The target was a nuclear transport factor 2 family protein from Actinomycetes, or possibly one domain of it.

Target sequence: MTDVPVEALEERRRRALLSGDAAELARLMDEDCVYIHSSGFIDSGRNMIDKIERGDVRYHRLDFADESVHHLPTTTVFVYRQIADMELKGLPHGSDTLCSAVWATDAAGGARLISFHSAFMERAA

Starting binder sequence: MRRRRVRRRYTLVSLRTPDGRVTVLYAEPRALELAWDPDVEFEITEEELPDGSVVTIGTVEVEEEV

This is the structural model for those sequences.
Amino acid sequence: MTDVPVEALEERRRRALLSGDAAELARLMDEDCVYIHSSGFIDSGRNMIDKIERGDVRYHRLDFADESVHHLPTTTVFVYRQIADMELKGLPHGSDTLCSAVWATDAAGGARLISFHSAFMERAA
Amino acid sequence: MRRRRVRRRYTLVSLRTPDGRVTVLYAEPRALELAWDPDVEFEITEEELPDGSVVTIGTVEVEEEV
């Protein structure tokens, strides 16, 4: 089994989100991907792709940092810090989150994002 | 089991500085969740501050089970 080129796939996903490229996202994301936003709201991959296509989610800044990659037999986990500035149907929003993205390989060697989870960075009280 | 529905009002306030960064100044966790809900539309007002920052006030009223 060849390692999933997750760094390249994630850069494609980052650019697609920034440019609103729903067709590219559809090539990268499984339609049934479990996409958990930092608010706790859960989208399917289809729903997230549709939101981007309609312009209901628009990213103006999306920076990835502190990346790590964890290879498993049929999956690869990408963990990173995400700093985002965006609009949600015109409502400005911003976040600084710790994220995990899970990529699954198929028998043909292709890869799709099957799970995404973001969590707010905890502050000391 | 009896479920009750009440009307609740939520507010989300954000600040966009001139460099384009957005900081959430105030939000209940539910407001953050609702901002992603496709069936929810916030009413939005904006106020520009002297330094060029923009404060955005989003409000929404939803019917919820308690």

Every structure and effect on binding described here was a computational prediction, and none was measured.

## Design 1: V22I+V24I

Both mutations lay on the binder's second strand. Val22 made a backbone hydrogen bond to target Asp85 and rested against target Asp85, Pro92, His93 and Gly94, while Val24 only grazed the last two. When V22I+V24I was modeled, the complex was stabilized, and this became the parent sequence.

The isoleucines kept the same contacts, and binder Ser14 lost a hydrogen bond to the backbone of target Pro92. Isoleucine retains valine's strand-friendly beta branch and adds a carbon, so it may have filled space better at either position.

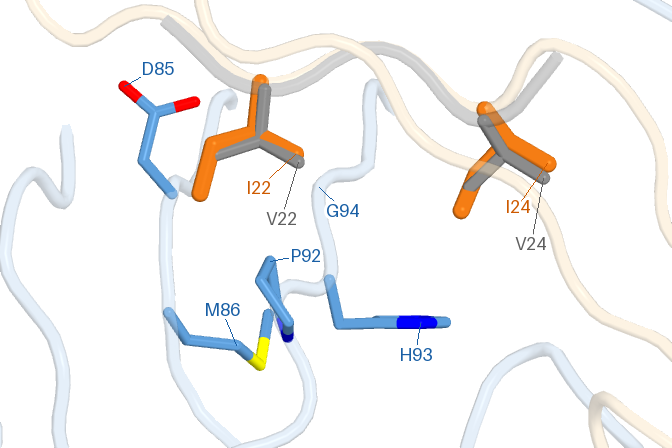
V22I+V24I near target Asp85, Pro92, His93 and Gly94, with old side chains gray, new ones orange and target residues blue. Here and below, any dashes link polar atoms that lie close in one sampled model; the description keeps to bonds found in a majority of the models.

## Design 2: W36N+V40W

Trp36, on the binder's helix, lay against target His37, Phe41, Val57, Met86 and Leu88, and its backbone hydrogen-bonded to target Lys51. In the following loop, the backbone of Val40 bonded to target Lys89. The W36N+V40W variant was predicted to associate far less readily than the parent.

No reliable binding arrangement emerged. A small polar asparagine probably could not cover that largely hydrophobic patch, though the bulky new Trp40 may also have interfered.

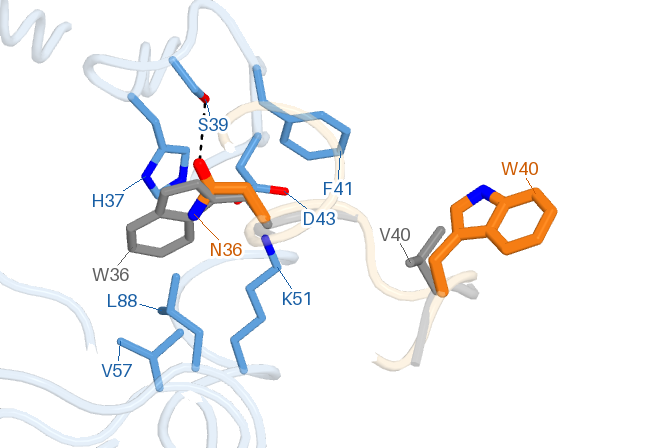
W36N+V40W near target His37, Phe41, Lys51, Val57 and Leu88.

## Design 3: I22L+L32M

Ile22 sat on target Asp85 and Pro92 through Gly94, and the helix residue Leu32 touched target Ser39 and Phe120. With I22L+L32M, the binder's predicted hold was looser.

Leu22 lost target Gly94 and the backbone bond to Asp85, while Met32 traded target Ser39 for His93. Binder Arg16 replaced Arg21 in a salt bridge with target Asp85, and binder Val40 lost its bond to target Lys89. Leucine branches farther from the backbone than isoleucine and may have seated the strand differently.

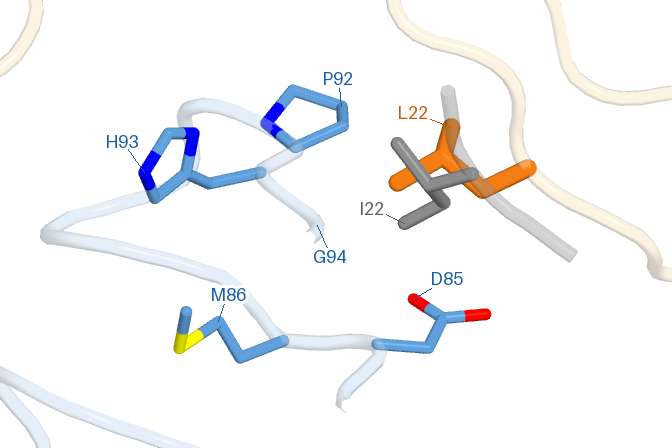
I22L near target Asp85, Pro92, His93 and Gly94.

## Design 4: L12W+T56I

Leu12, on the binder's first strand, brushed target Pro92 and His93, and Thr56, on the fourth, leaned on the same proline. Think of L12W+T56I as a large downgrade to predicted binding.

The model could not place this binder with confidence. Tryptophan may have crowded the target's loop, or removing the threonine hydroxyl may have been costly.

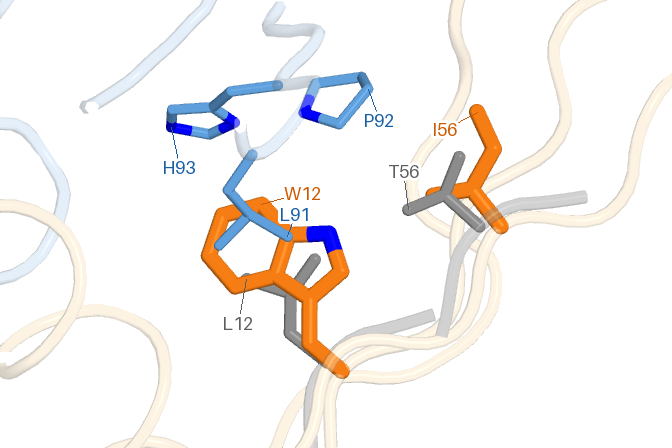
L12W+T56I near target Leu91, Pro92 and His93.

## Design 5: R21Y+E33Q

Although close to the like-charged target Arg61, binder Arg21 formed a salt bridge with target Asp85, packed against it and Ile83, and hydrogen-bonded to the backbones of target Ala84 and Ser95. Binder Glu33 touched target Ser39. Modeling R21Y+E33Q strongly destabilized the complex.

Tyr21 touched only target Arg61, Gln33 stayed on target Ser39, and binder Val40 lost its bond to target Lys89. Losing the arginine's polar network was the likeliest cause, since tyrosine has neither its charge nor its several hydrogen-bond donors.

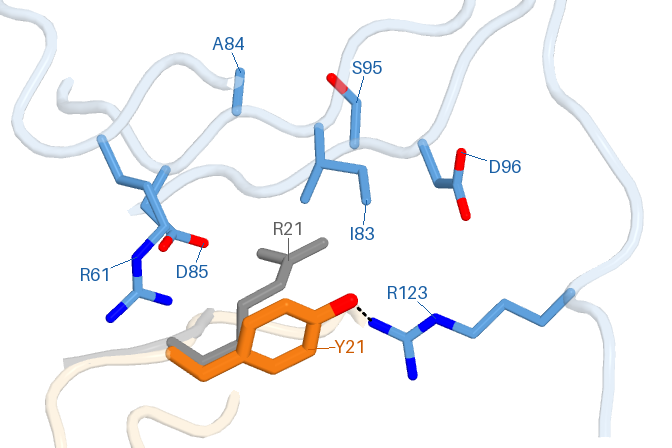
R21Y near target Arg61, Ile83, Ala84, Asp85 and Ser95.

## Design 6: L15R+E33D

Leu15, on the binder's first strand, had no lasting target contact, and Glu33, on the helix, lay against target Ser39. The L15R+E33D variant was predicted to associate more readily and became the parent sequence.

Asp33 packed against target Phe41 and hydrogen-bonded to its backbone, while binder Leu32 left target Ser39. The shorter side chain plausibly held its carboxylate at a suitable distance for that bond. Arg15 made no lasting contact, though an indirect contribution remained possible.

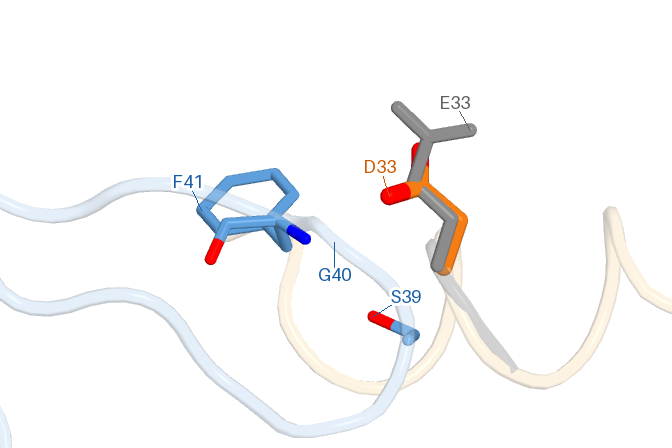
E33D near target Ser39, Gly40 and Phe41.

## Design 7: E41D+I57V

The binder's loop residue Glu41 made only slight contact with target Lys89 in this parent, and Ile57, on the fourth strand, had no steady partner. E41D+I57V tightened the predicted hold, and both mutations entered the parent sequence.

Asp41 formed a salt bridge with target Lys89, whereas binder Val57 still lacked a partner. Glutamate had made that bridge in the starting design, so the shorter, less flexible aspartate may simply have held it more consistently.

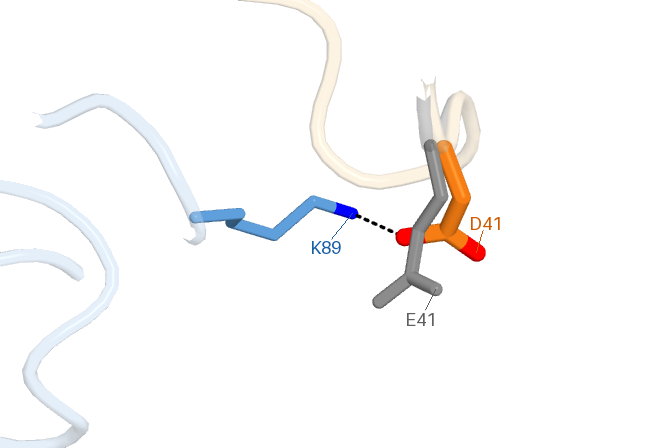
E41D beside target Lys89.

## Design 8: W36Q+I44N

Trp36 covered the patch around target Phe41, Met86 and Leu88, and Ile44, on the binder's third strand, lay against target Gly90 and Leu91. W36Q+I44N amounted to a major downgrade in predicted binding.

Gln36 hydrogen-bonded to target His37 and Lys51 but no longer reached target Val57, Met86 or Leu88. Asn44 bonded to the backbone of target Gly90 and still touched Leu91. The new hydrogen bonds apparently could not repay the loss of buried hydrophobic surface.

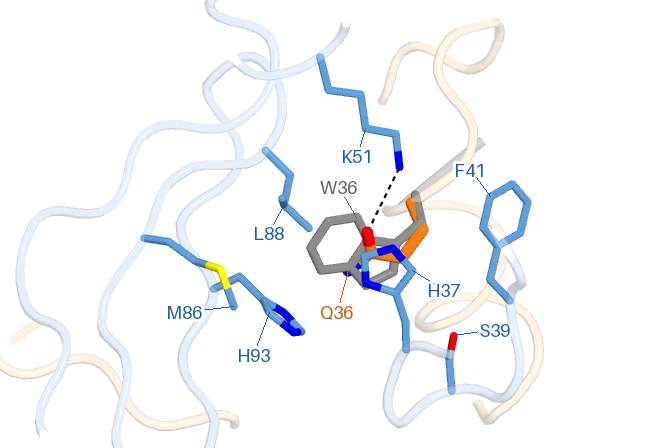
W36Q near target His37, Phe41, Lys51, Met86 and Leu88.

## Design 9: T17R+E48R

Neither Thr17, on the binder's first strand, nor Glu48, on the third, consistently touched the target. When T17R+E48R was modeled, the complex was essentially unaffected, and the parent was kept.

Neither arginine found a steady partner, which probably explained why so much added positive charge mattered so little.

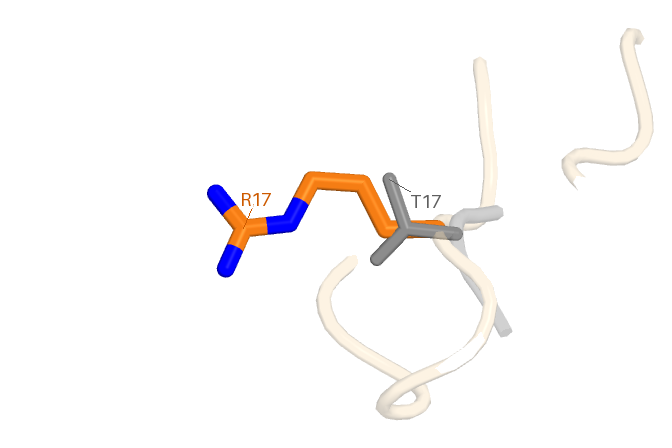
T17R, with no target residue close enough to draw.

## Design 10: I22L+T56V

Binder Ile22 and Thr56 both touched target Pro92, and Ile22 also made the backbone bond to target Asp85. The I22L+T56V variant was expected to associate much less readily than the parent.

No dependable complex was found. Valine resembles threonine in shape but lacks its hydroxyl, as did isoleucine in design 4. That hydroxyl may have mattered, but leucine at 22 was also suspect after design 3.

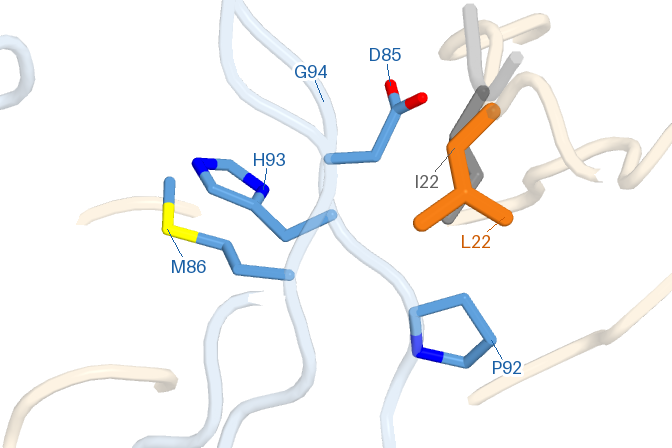
I22L near target Asp85, Met86, Pro92, His93 and Gly94.

## Design 11: I22S+W36T

Binder Ile22 rested on target Asp85 and Pro92 through Gly94, while Trp36 spanned target His37, Phe41, Val57, Met86 and Leu88. The predicted hold with I22S+W36T was far looser.

The binder had no well-defined position on the target. Small hydroxyl-bearing side chains presumably left both packing sites underfilled.

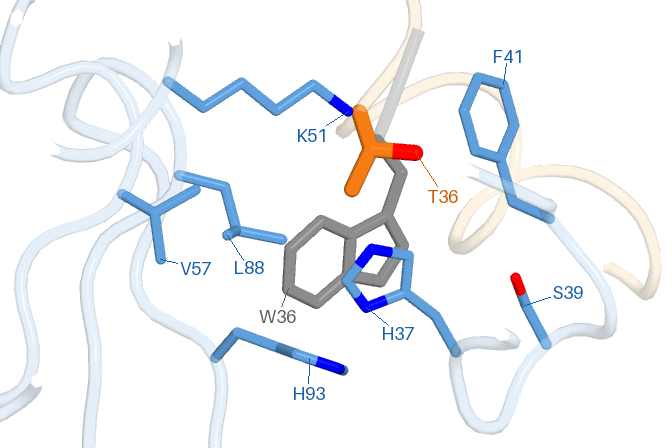
W36T, laid onto the parent's pose, near target His37, Phe41, Lys51, Val57 and Leu88.

## Design 12: T17R+E28D

Binder Thr17 and the loop residue Glu28 both lacked steady target contacts. Think of T17R+E28D as roughly neutral for predicted binding, leaving the parent sequence unchanged.

The replacements made no steady contacts either. Together with design 9, this suggested that arginine was tolerated at 17 but offered nothing.

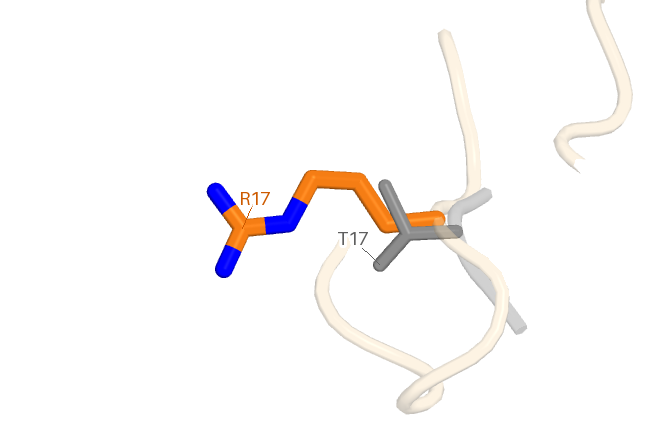
T17R, with no target residue within drawing range.

## Design 13: I22L+I44L

Binder Ile22 lay on target Asp85 and Pro92 through Gly94, and Ile44 on target Gly90 and Leu91. When I22L+I44L was modeled, the complex was greatly destabilized.

Leu44 kept both contacts, and binder Leu12 picked up target Leu91. As in design 3, however, Leu22 lost target Gly94 and the backbone bond to Asp85, and binder Arg21 lost its salt bridge. The repetition pointed to side-chain shape at 22, since leucine and isoleucine are isomers of similar hydrophobicity.

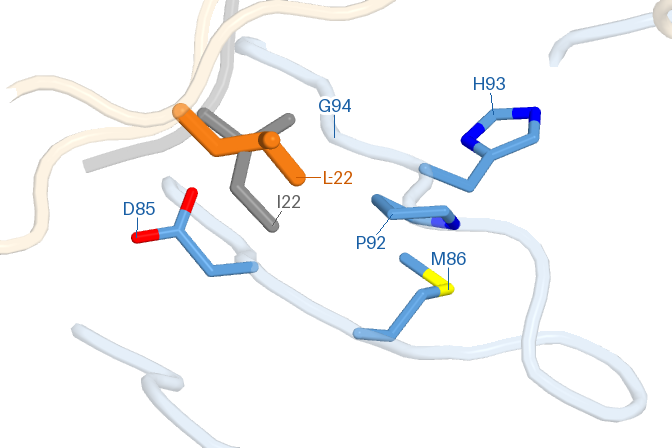
I22L beside target Asp85 and Pro92 through Gly94.

## Design 14: D33L+D37Q

Binder Asp33 and Asp37, the latter just past the helix, both touched target Phe41, with Asp33 also bonding to its backbone. The D33L+D37Q variant was predicted to associate less readily than the parent.

Both replacements still touched target Phe41, and binder Leu32 regained target Ser39. The hydrogen bond, which a leucine side chain cannot make, was gone, and this plausibly contributed to the decline.

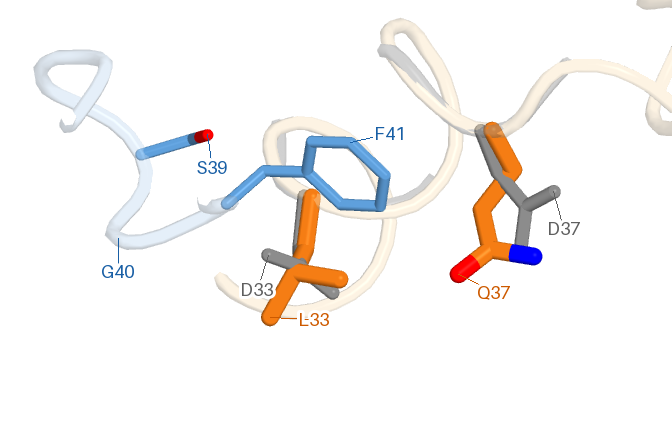
D33L+D37Q near target Ser39, Gly40 and Phe41.

## Design 15: V40D+F42V

In the binder's loop, Val40 made a backbone bond to target Lys89, and Phe42 lay against target Leu91. V40D+F42V loosened the predicted hold drastically.

The model settled on no trustworthy arrangement. Valine may have been too small to cover the target's leucine, or the new aspartate may have disturbed the loop.

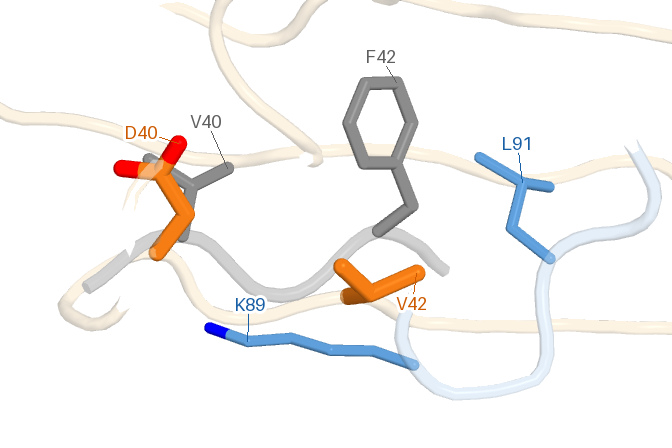
V40D+F42V near target Lys89 and Leu91.

## Design 16: I22R+L32Y

Binder Ile22 occupied its site between target Asp85 and Pro92 through Gly94, and Leu32 touched target Phe120. I22R+L32Y was a severe downgrade to predicted binding.

The binder's placement became uncertain. Although arginine could in principle pair with target Asp85, its long, charged side chain probably fitted poorly there. Tyrosine's extra bulk at 32 may have added to the problem.

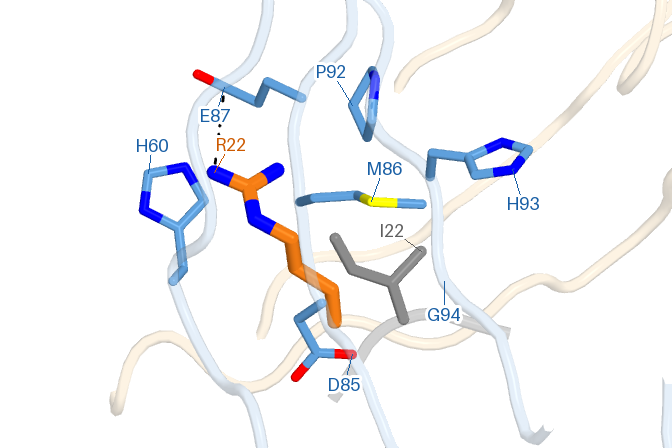
I22R near target Asp85, Glu87, Pro92, His93 and Gly94.

## Design 17: I22V+I44V

These mutations each removed one carbon, from binder Ile22, on target Asp85 and Pro92 through Gly94, and from Ile44, on target Gly90 and Leu91. In the model, I22V+I44V destabilized the complex.

Val22 kept all its contacts, but Val44 lost target Gly90. Binder Asp19 gained a backbone bond to target Arg61. Beta branching seemed to preserve the strand's seating, while the smaller side chains probably packed less fully.

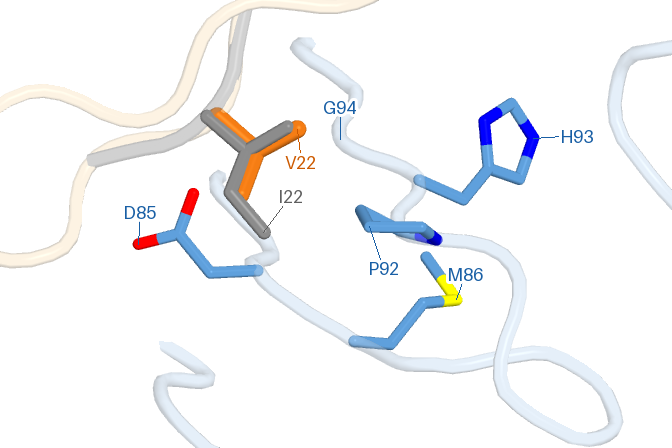
I22V near target Asp85, Pro92, His93 and Gly94.

## Design 18: I22Y+D33F

Binder Ile22 packed beside target Asp85 and Pro92 through Gly94, and Asp33 bonded to the backbone of target Phe41. The I22Y+D33F variant was predicted to associate far less readily than the parent.

Tyr22 kept the backbone bond and lost target Gly94, but reached target His60 and Met86 and hydrogen-bonded to Glu87. Phe33 spread over target Ser39 through Phe41 without the hydrogen bond. The broader contacts did not explain the result, though the rings may have fitted awkwardly.

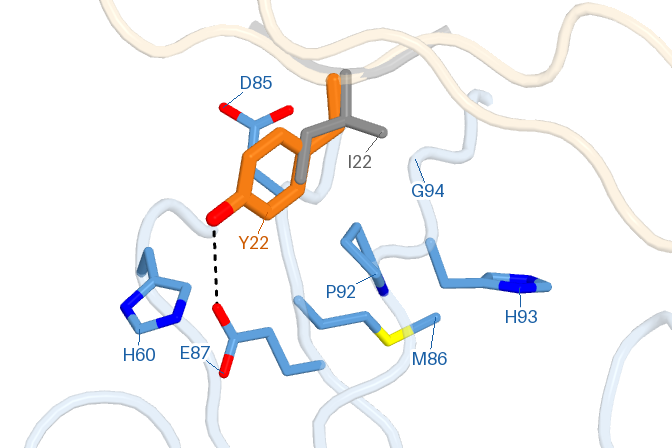
I22Y near target His60, Asp85, Met86, Glu87, Pro92 and His93.

## The final sequence and what the target wanted

The best overall was design 7, carrying L15R+V22I+V24I+E33D+E41D+I57V. Its modeled interface was confident, and its predicted binding was far better than that of the starting binder.

Final sequence: MRRRRVRRRYTLVSRRTPDGRITILYAEPRALDLAWDPDVDFEITEEELPDGSVVTVGTVEVEEEV

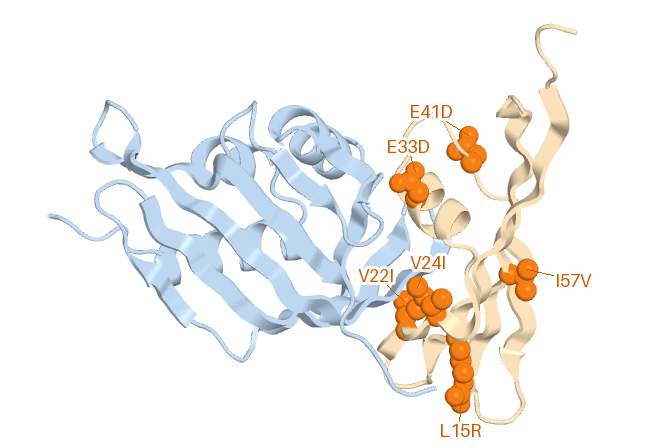
The final complex, with the target pale blue, the binder pale orange and side chains differing from the start as orange spheres.

Because mutations always came in pairs, preferences at single positions remained inferences. The predictions favored two hydrophobic anchors on the binder: a large tryptophan at 36, covering target His37, Phe41, Val57, Met86 and Leu88, and a beta-branched residue at 22, preferably isoleucine, against target Asp85 and Pro92 through Gly94. Around these, they favored keeping binder Phe42 and Ile44 on target Leu91, Thr56 on target Pro92, Ile24 on target His93 and Leu32 on target Phe120.

For polar contacts, they favored binder Arg21 paired with target Asp85, and short aspartates at 33 and 41, facing the backbone of target Phe41 and the charge of target Lys89. The backbones of binder Pro38 and Val40 also held that lysine.

Binder positions 17, 28 and 48 tolerated the changes tried. The predictions argued against smaller polar residues at 36, against leucine, serine, arginine or tyrosine at 22, and against giving up Arg21, Asp33 or the hydroxyl of Thr56.